# Side-chain substitutions in a minibinder against the phosphocarrier protein HPr

A histidine that relays a phosphoryl group during bacterial sugar uptake is the landmark of the site examined here, on the phosphocarrier protein HPr from Mycoplasmatota. Variants of an 89-residue minibinder against this site were each compared with the running best. All structures and effects on binding were computed predictions, and none was measured.

Target sequence: MVTFSGTVIDKLGFHARPASKVAKLAAEFKSEVKIFTGEKSGNAKSIMNIMALGIKSGADFRFEITGEDENEAAKAIKDLIIAEKLILE

Starting binder sequence: MTPKERGRLFSRYAKIMLGEMDELEKMIDKKNLSGELKKFLLDIISTLHAQVIMFGKIVENEVTDKEMLEFVADVMDTLKLVRQEIENN

Predicted complex (target, then binder):
């Protein structure tokens, strides 16, 4: 299992555009990808699951990634959300 | 477009997006959905509603025409998924 955390700097929060890109990218990997905000969690391969979390600007989140390609998935997803300016490096 | 033209165009898209959200909420109220599914769908709608309102505050001066159109598309695509889930249950 690989984990990483971030704090949303985007004024819109973890909004529909980065959520769509994360879900599509995560779906390319065999690993299970879960996203957390506090006690709430969802399958990050589903845009509906990410949106239901309601992760706002300034909120913290955590990914938990488990599977044979977990390291590749974690790197790819982290690089994507940095490139989308959702978090800082 | 000019910032003002982009703002006026977004106002028209926002009316469509917010109108669809209102219709979906009415559909959810009429359906006999499980409490968990109802909360899940309403949380998505609530999250999207807040994002549309916040986007309207930055659309003139903090985003490009492309970013505005992509945001609208992603919101509308997510609302289509919510509609499908309501109709399938």
């Amino acid at each position: 299992m690989v984990t990483f955390s971030g704090t949303v700097i985007d004024k819109l929060g973890f909004h529909a555009r980065p959520a769509s890109k994360v879900a599509k990218l995560a779906a390319e990997f065999k690993s299970e990808v879960k996203i957390f905000t506090g006690e709430k969690s969802g399958n990050a391969k589903s845009i509906m699951n990410i949106m239901a979390l309601g992760i706002k600007s300034g909120a913290d989140f955590r990914f938990e990634i488990t599977g044979e390609d977990e390291n590749e998935a974690a790197k790819a997803i982290k690089d994507l959300i940095i490139a989308e300016k959702l978090i800082l490096e | 477009m000019t910032p003002k033209e982009r703002g006026r165009l977004f106002s028209r898209y926002a009316k469509i997006m917010l109108g669809e959200m209102d219709e979906l909420e009415k559909m959810i109220d009429k359906k006999n959905l499980s409490g968990e599914l109802k909360k899940f769908l309403l949380d998505i709608i609530s999250t999207l509603h807040a994002q549309v309102i916040m986007f309207g505050k930055i659309v003139e001066n903090e985003v490009t025409d492309k970013e505005m159109l992509e945001f609208v598309a992603d919101v509308m695509d997510t609302l289509k998924l919510v509609r499908q889930e309501i109709e399938n249950n």

The histidine, target H15, lay in a loop with K11 and L12, just ahead of the helical residues A16 and R17. A second helical stretch of the target presented a largely nonpolar patch around M48, M51 and A52. In the starting model, binder helix 2 spanned this patch and the histidine loop, while helix 3 lay against target A16, R17 and M48.

## Variant 1: D74A

Binder D74, in helix 3, rested against target A16 and R17 and formed a salt bridge with the arginine. When D74A was introduced into the starting design, predicted binding was greatly weakened. No reliable pose emerged. Alanine lacks the charge and reach of aspartate, and presumably nothing in this design made up for the lost contact.

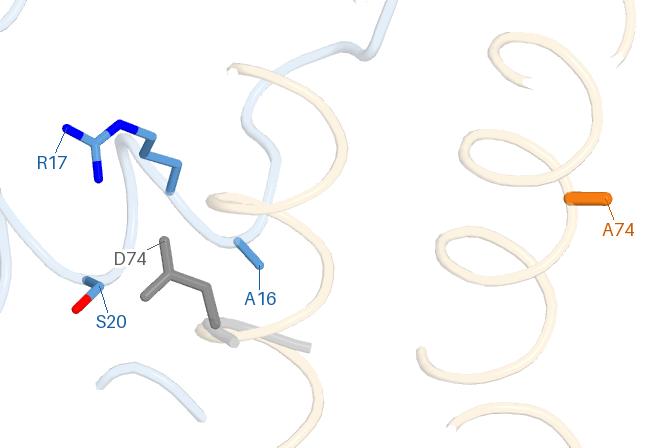
D74A is overlaid on the earlier pose, with the old side chain in gray, the new one in orange and target A16, R17 and S20 in blue. Each close-up shows one of several predicted models, with close polar atoms joined by dashes; the text counts only contacts that most of the models share.

## Variant 2: Q51D

Binder Q51, in helix 2, lay against target H15 and hydrogen-bonded to the backbone of A16. With Q51D, the binder was predicted to bind far worse. It could not be placed with confidence. Aspartate is shorter than glutamine, and its charge may have been costly to bury against the histidine loop.

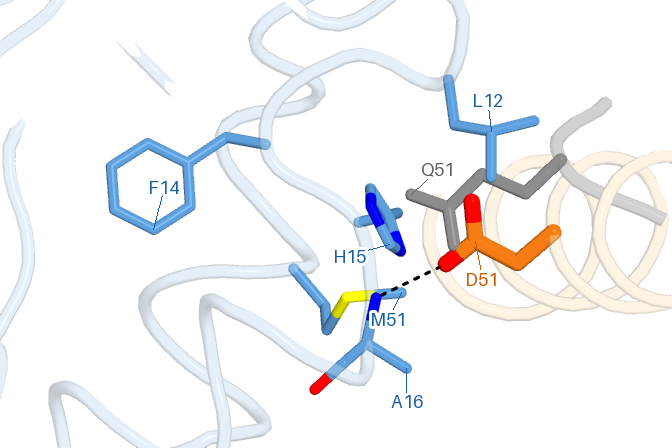
Q51D is shown with target L12, F14, H15, A16 and M51.

## Variant 3: F40I

Binder F40, in helix 2, covered target M48, N49 and A52. The prediction for F40I was much worse binding. The complex had no dependable geometry. Since isoleucine is also hydrophobic, the result suggested that the breadth and reach of the aromatic ring mattered on this patch.

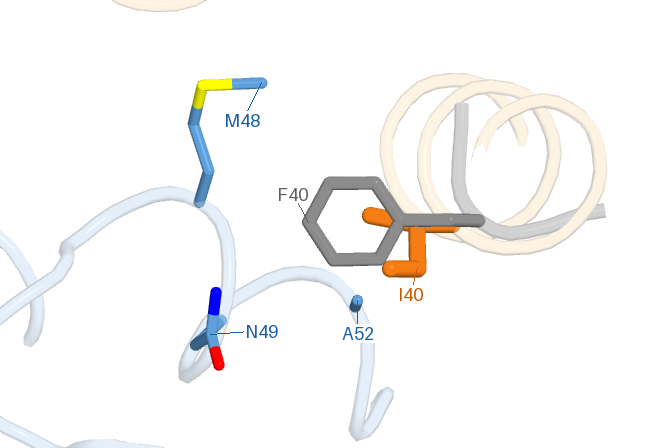
F40I is shown beside target M48, N49 and A52.

## Variant 4: L81F

Binder L81, in helix 3, contacted target M48. L81F sharply weakened predicted binding. No convincing pose was found, possibly because a rigid ring was too bulky for the space that leucine filled. The starting design remained the running best.

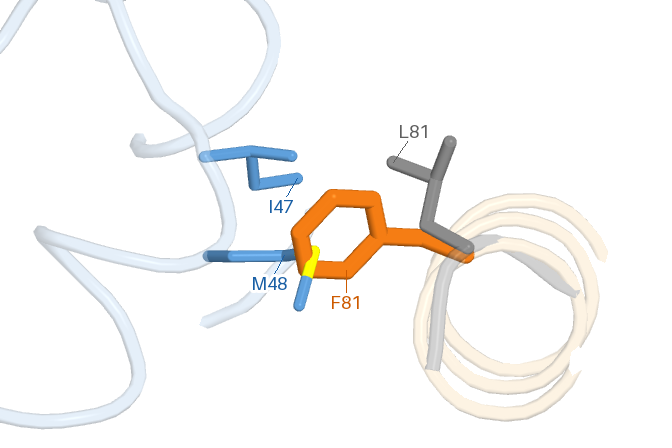
L81F is overlaid on the earlier pose near target I47 and M48.

## Variant 5: M54V

Binder M54, in helix 2, leaned on L12 of the target loop. When M54V was introduced, predicted binding improved, and the substitution was carried forward.

Valine still met target L12, which gained a contact with binder F71 and lost one with binder I58. Binder Q51 also lost its hydrogen bond to target A16. The compact side chain may have let the target leucine settle differently between the two binder helices, although this mix of gains and losses did not clearly explain the improvement.

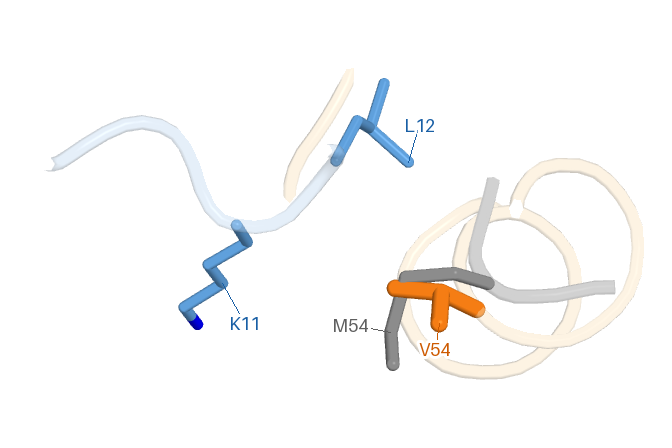
M54V is shown with target K11 and L12.

## Variant 6: F55M

Binder F55, next along helix 2, also touched target L12. With F55M, the binder was expected to bind better, and M54V/F55M became the running best.

Methionine kept the contact and binder I58 returned to target L12. Binder E62 came to rest against target K11, while binder E85 lost contact with target M48. A flexible, unbranched chain probably accommodated the target loop more easily than the ring had.

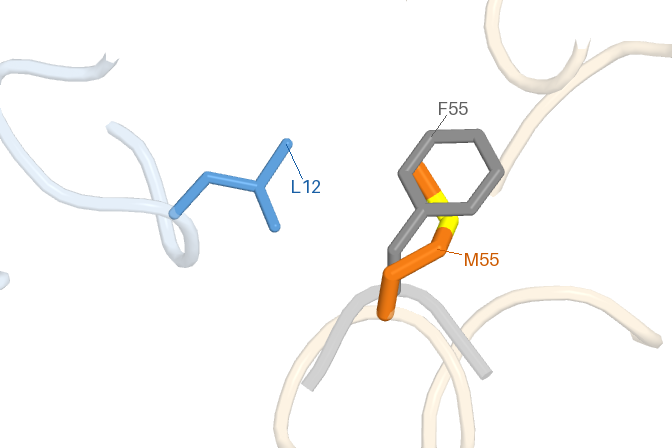
F55M is shown against target L12.

## Variant 7: D74A

In the M54V/F55M background, binder D74 still touched target A16 and R17, though without the salt bridge. Here the computed result for D74A was far worse binding. The binder adopted a different pose, in which A74 only grazed target M51 and G54. This suggested that the aspartate had helped hold helix 3 in place even without a steady ion pair.

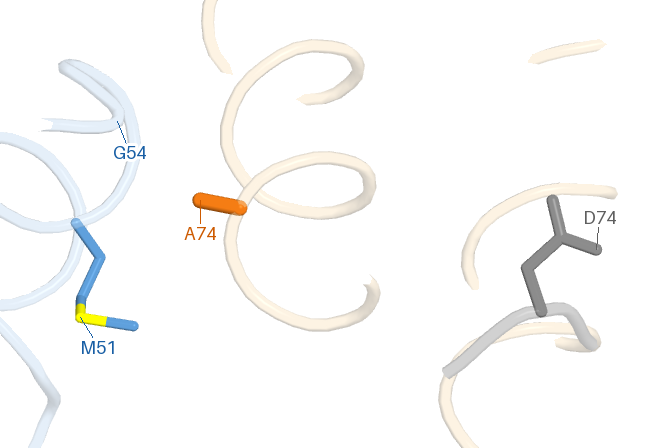
D74A is shown in an overlay of the two binders near target M51 and G54.

## Variant 8: T47E/E70S

Binder T47, in helix 2, touched target M51 and G54 and hydrogen-bonded to the M51 backbone. Binder E70, in helix 3, lay along target R17 in a salt bridge. T47E/E70S greatly weakened predicted binding.

No trustworthy pose was obtained. Glutamate cannot replace a hydroxyl as a hydrogen-bond donor, and serine cannot form a salt bridge, so either substitution could have been responsible.

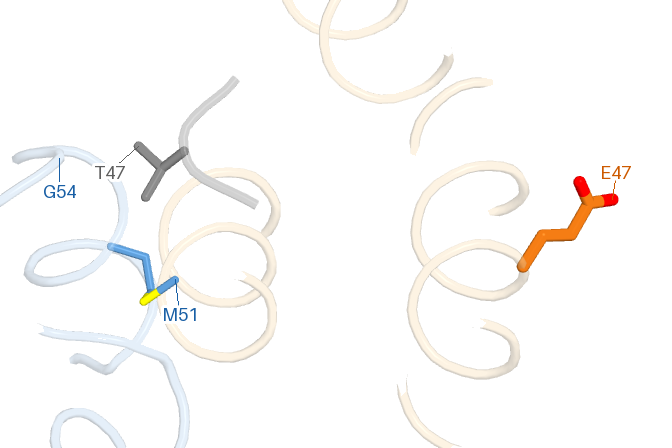
T47E is overlaid on the earlier pose beside target M51 and G54.

## Variant 9: L81V

L81V shortened the helix 3 side chain that rested on target M48. When it was introduced into the running best, modelled binding weakened. Valine still reached M48, but elsewhere binder E62 no longer packed against target K11. Together with L81F, this suggested that leucine suited the position better than either a smaller or a larger residue.

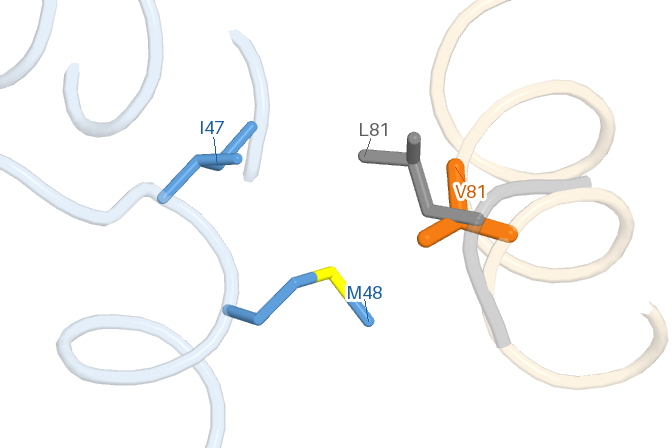
L81V is shown with target I47 and M48.

## Variant 10: I44L

Binder I44, in helix 2, sat among target M48, M51 and A52. With I44L, the binder was predicted to bind far worse. Leucine touched the same residues, and the neighbouring binder D43 lost contact with target A52. These small changes did not explain so large an effect, though the branching of isoleucine may have fitted the patch more closely.

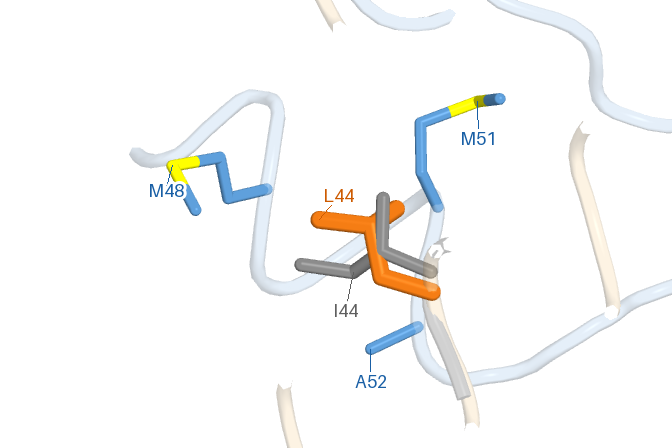
I44L is shown among target M48, M51 and A52.

## Variant 11: Q51T/M55R

In the running best, binder Q51 touched target H15, and binder M55, a turn further along helix 2, touched target L12. The prediction for Q51T/M55R was much poorer binding.

The binder's placement was uncertain. Threonine may have been too short to reach the histidine, and arginine would bring charge to a nonpolar contact, but their effects could not be separated.

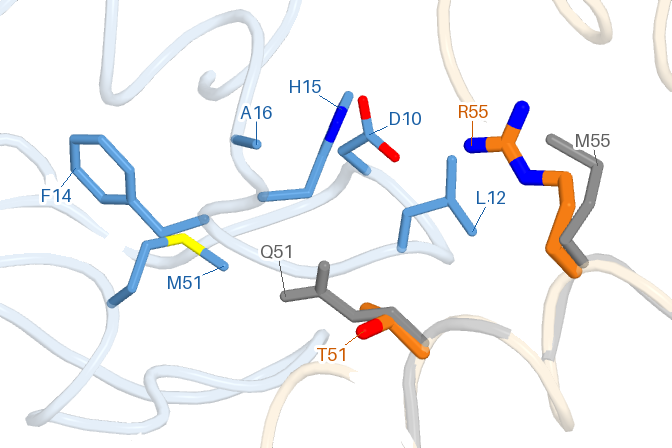
Q51T/M55R is overlaid on the earlier pose with target D10, L12, F14, H15, A16 and M51.

## Variant 12: L48P

Binder L48, within helix 2, lay against target M51. L48P severely weakened computed binding. Proline scarcely reached that methionine, which also lost its contact with binder I44. Binder I58 left target L12, while binder Q51 gained a hydrogen bond to the L12 backbone. Proline lacks the amide hydrogen that a helix needs, so it probably distorted helix 2 as well as removing nonpolar surface.

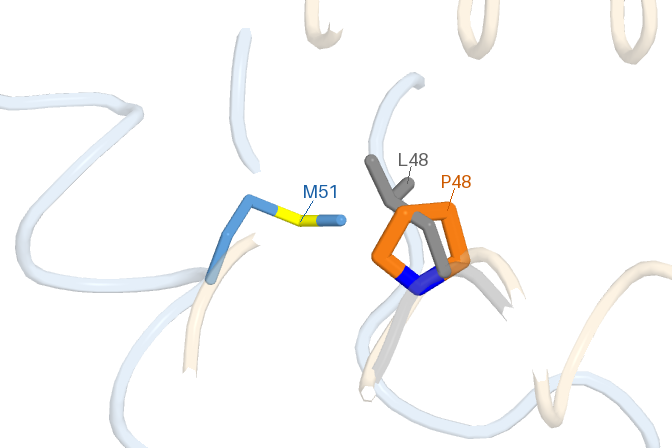
L48P is shown beside target M51.

## Variant 13: L48K/L81I

Binder L48 and L81 each met a target methionine, M51 and M48 respectively. When L48K/L81I was introduced, predicted binding fell steeply. No well-defined complex resulted. Lysine would put a charge on the nonpolar patch, and isoleucine shares the β-branching of the disfavoured valine at binder position 81, so both may have contributed.

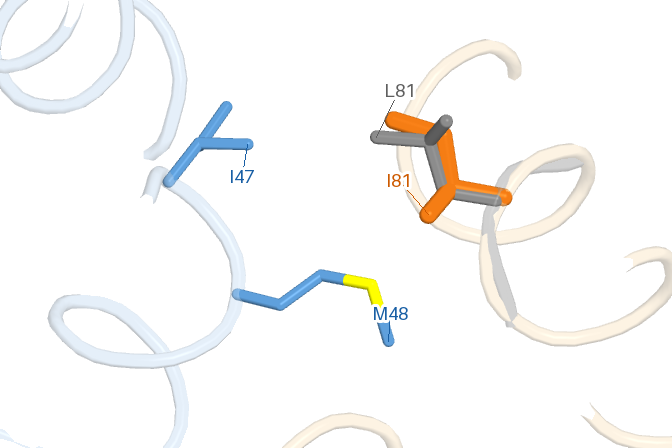
L81I is overlaid on the earlier pose near target I47 and M48.

## Variant 14: E70D/L81F

On helix 3, binder E70 paired with target R17 and binder L81 touched target M48. With E70D/L81F, the binder was expected to bind far worse.

The shorter D70 only brushed target R17 and made no salt bridge. Binder F81 met target M48, now joined by binder T78, but binder I44 lost target M51. L81F had already been unfavourable alone in the starting design, so the loss could not be assigned to the broken salt bridge.

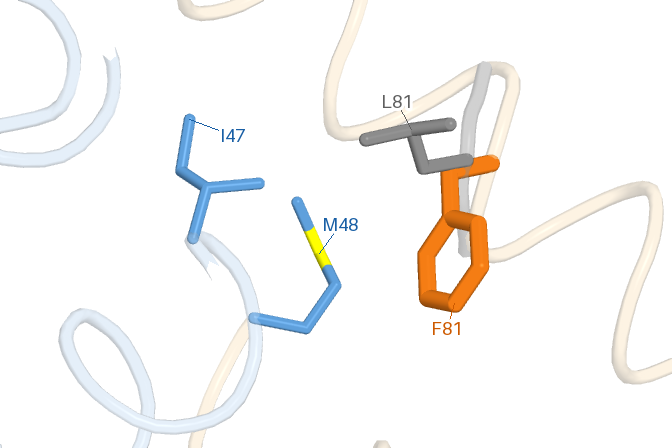
L81F is shown with target I47 and M48.

## Variant 15: N32D

Binder N32 lay in a loop and made no lasting contact with the target. The prediction for N32D was essentially unchanged binding. Aspartate also stayed clear of the target, which probably explained why the added charge mattered little. M54V/F55M remained the running best.

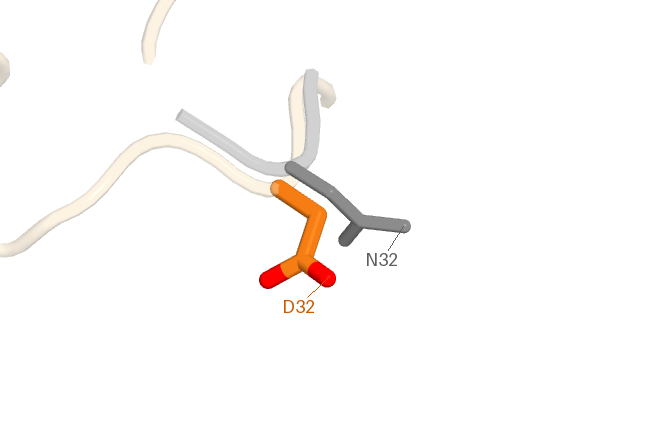
N32D is shown with no target residue near enough to be drawn.

## Variant 16: D74A/D77F

Binder D74 touched target A16 and R17, whereas D77, a turn further along helix 3, had no steady partner on the target. D74A/D77F greatly improved predicted binding, and both substitutions were carried forward.

Binder A74 sat against target A16, and F77 reached target I47, extending the nonpolar interface. Binder Q51 regained its hydrogen bond to the target A16 backbone, E67 met target R17, and E70 added a salt bridge to target K21. Binder D43, E62 and F71 lost their packing against target A52, K11 and L12, respectively.

D74A alone had been strongly unfavourable in this same background, so D77F accounted for the reversal. The ring probably gave helix 3 a new anchor, with which a small residue at position 74 could fit. Whether alanine itself helped was unresolved, because D77F was not tested alone.

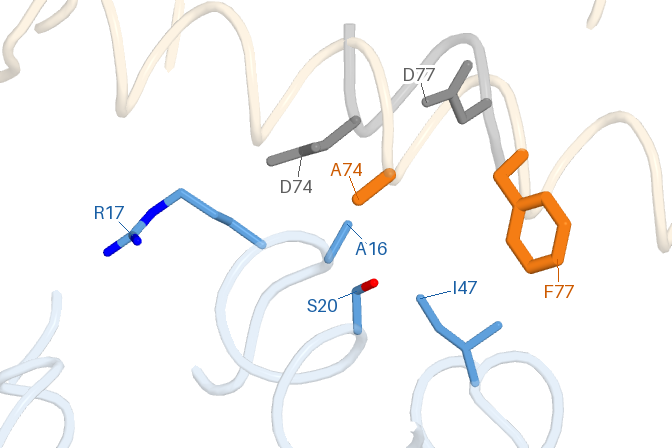
D74A/D77F is shown with target A16, R17, S20 and I47.

## Variant 17: E70D

Binder E70 now formed salt bridges with both R17 and K21 of the target. When E70D was introduced into the running best, modelled binding was greatly weakened. The pose shifted, and aspartate held no lasting contact with the target. Because the charge was unchanged, the extra methylene of glutamate appeared necessary to reach these basic residues.

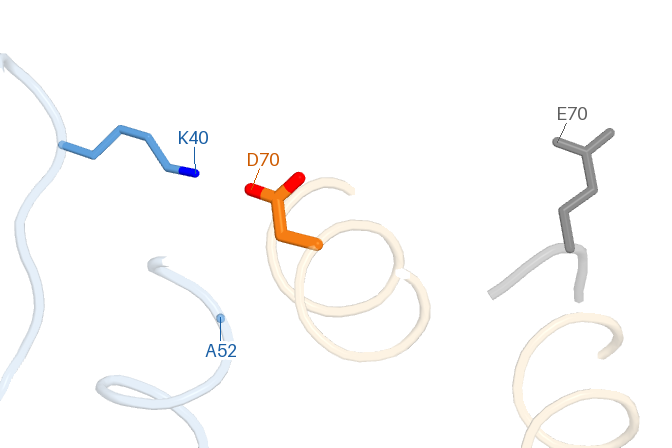
E70D is shown in an overlay of the two binders with target K40 and A52.

## Variant 18: V54M/E67K

Binder V54 touched target L12, and binder E67, in helix 3, lay against target R17. With V54M/E67K, the binder was predicted to bind much worse.

It took up a different pose, with binder M54 off the interface and K67 hydrogen-bonded to target N49. Repulsion between the lysine and target R17 was a plausible cause, although E67K was not examined alone.

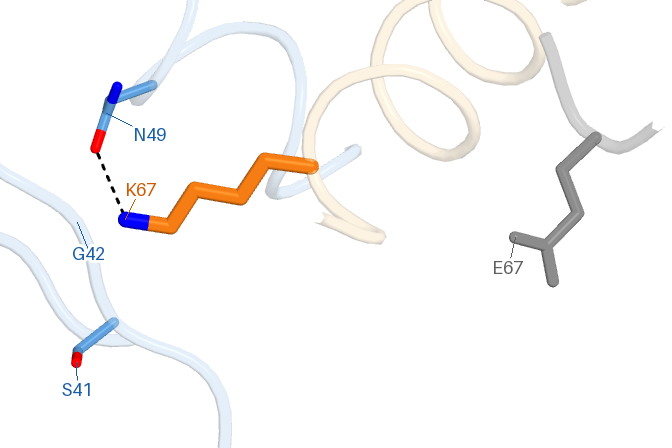
E67K is shown in an overlay of the two binders with target S41, G42 and N49.

## Variant 19: T47S/V54M

Binder T47 hydrogen-bonded to the backbone of target M51 and touched target M51 and G54, while binder V54 met target L12. The computed result for T47S/V54M was little or no change in binding, and the running best was retained.

Serine kept the hydrogen bond without the packing, suggesting that the hydroxyl was the more important feature. Methionine still contacted target L12. Its tolerance here pointed toward E67K as the likelier problem in the preceding variant. The earlier advantage of valine may have depended on the background, or the two substitutions may have offset each other.

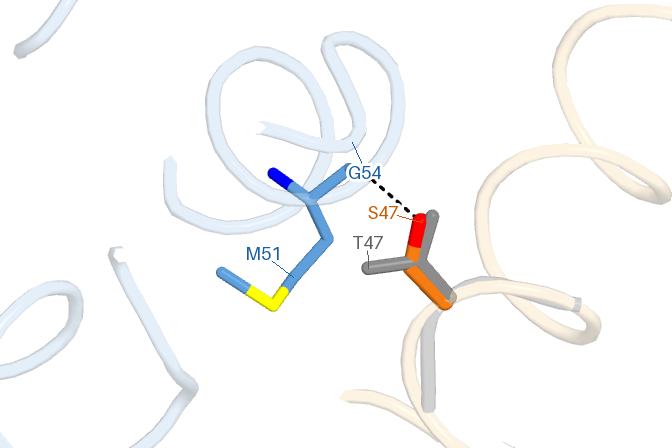
T47S is shown beside target M51 and G54.

## The best design: M54V/F55M/D74A/D77F

Variant 16 was the best overall. It had a confidently modelled interface and was predicted to bind far better than the starting design.

Final binder sequence: MTPKERGRLFSRYAKIMLGEMDELEKMIDKKNLSGELKKFLLDIISTLHAQVIVMGKIVENEVTDKEMLEFVAAVMFTLKLVRQEIENN

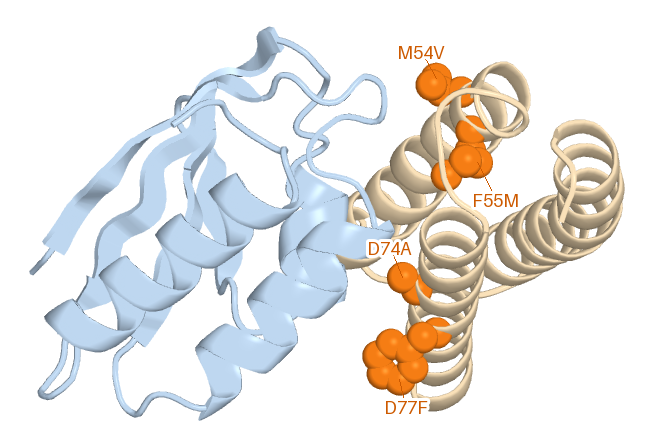
The final complex is shown with the target in pale blue, the binder in pale orange and the side chains that differ from the start as orange spheres.

## What the predictions favoured against HPr

On the target patch formed by I47, M48, M51 and A52, the predictions favoured closely fitted nonpolar side chains: aromatic rings at binder positions 40 and 77, isoleucine at 44, and leucine at 48 and 81. Shape appeared to matter, since even conservative changes at 40, 44 and 81 were unfavourable. Around target L12, they favoured aliphatic or flexible nonpolar residues, supplied by binder V54, M55 and I58, with some latitude at 54.

The favoured polar contacts were a small hydroxyl side chain at binder position 47, for the backbone of target M51, and glutamine at binder position 51, for target H15 and A16. Acidic residues faced the target's basic ones, with binder E62 at K11, E67 at R17, and the full length of E70 spanning R17 and K21. Alanine at binder position 74 was favoured only alongside F77.

The predictions argued against shortening binder E70, placing aspartate at 51 or putting proline within helix 2. Less directly, the paired substitutions argued against positive charge facing target R17 or the nonpolar contacts at target L12 and M51.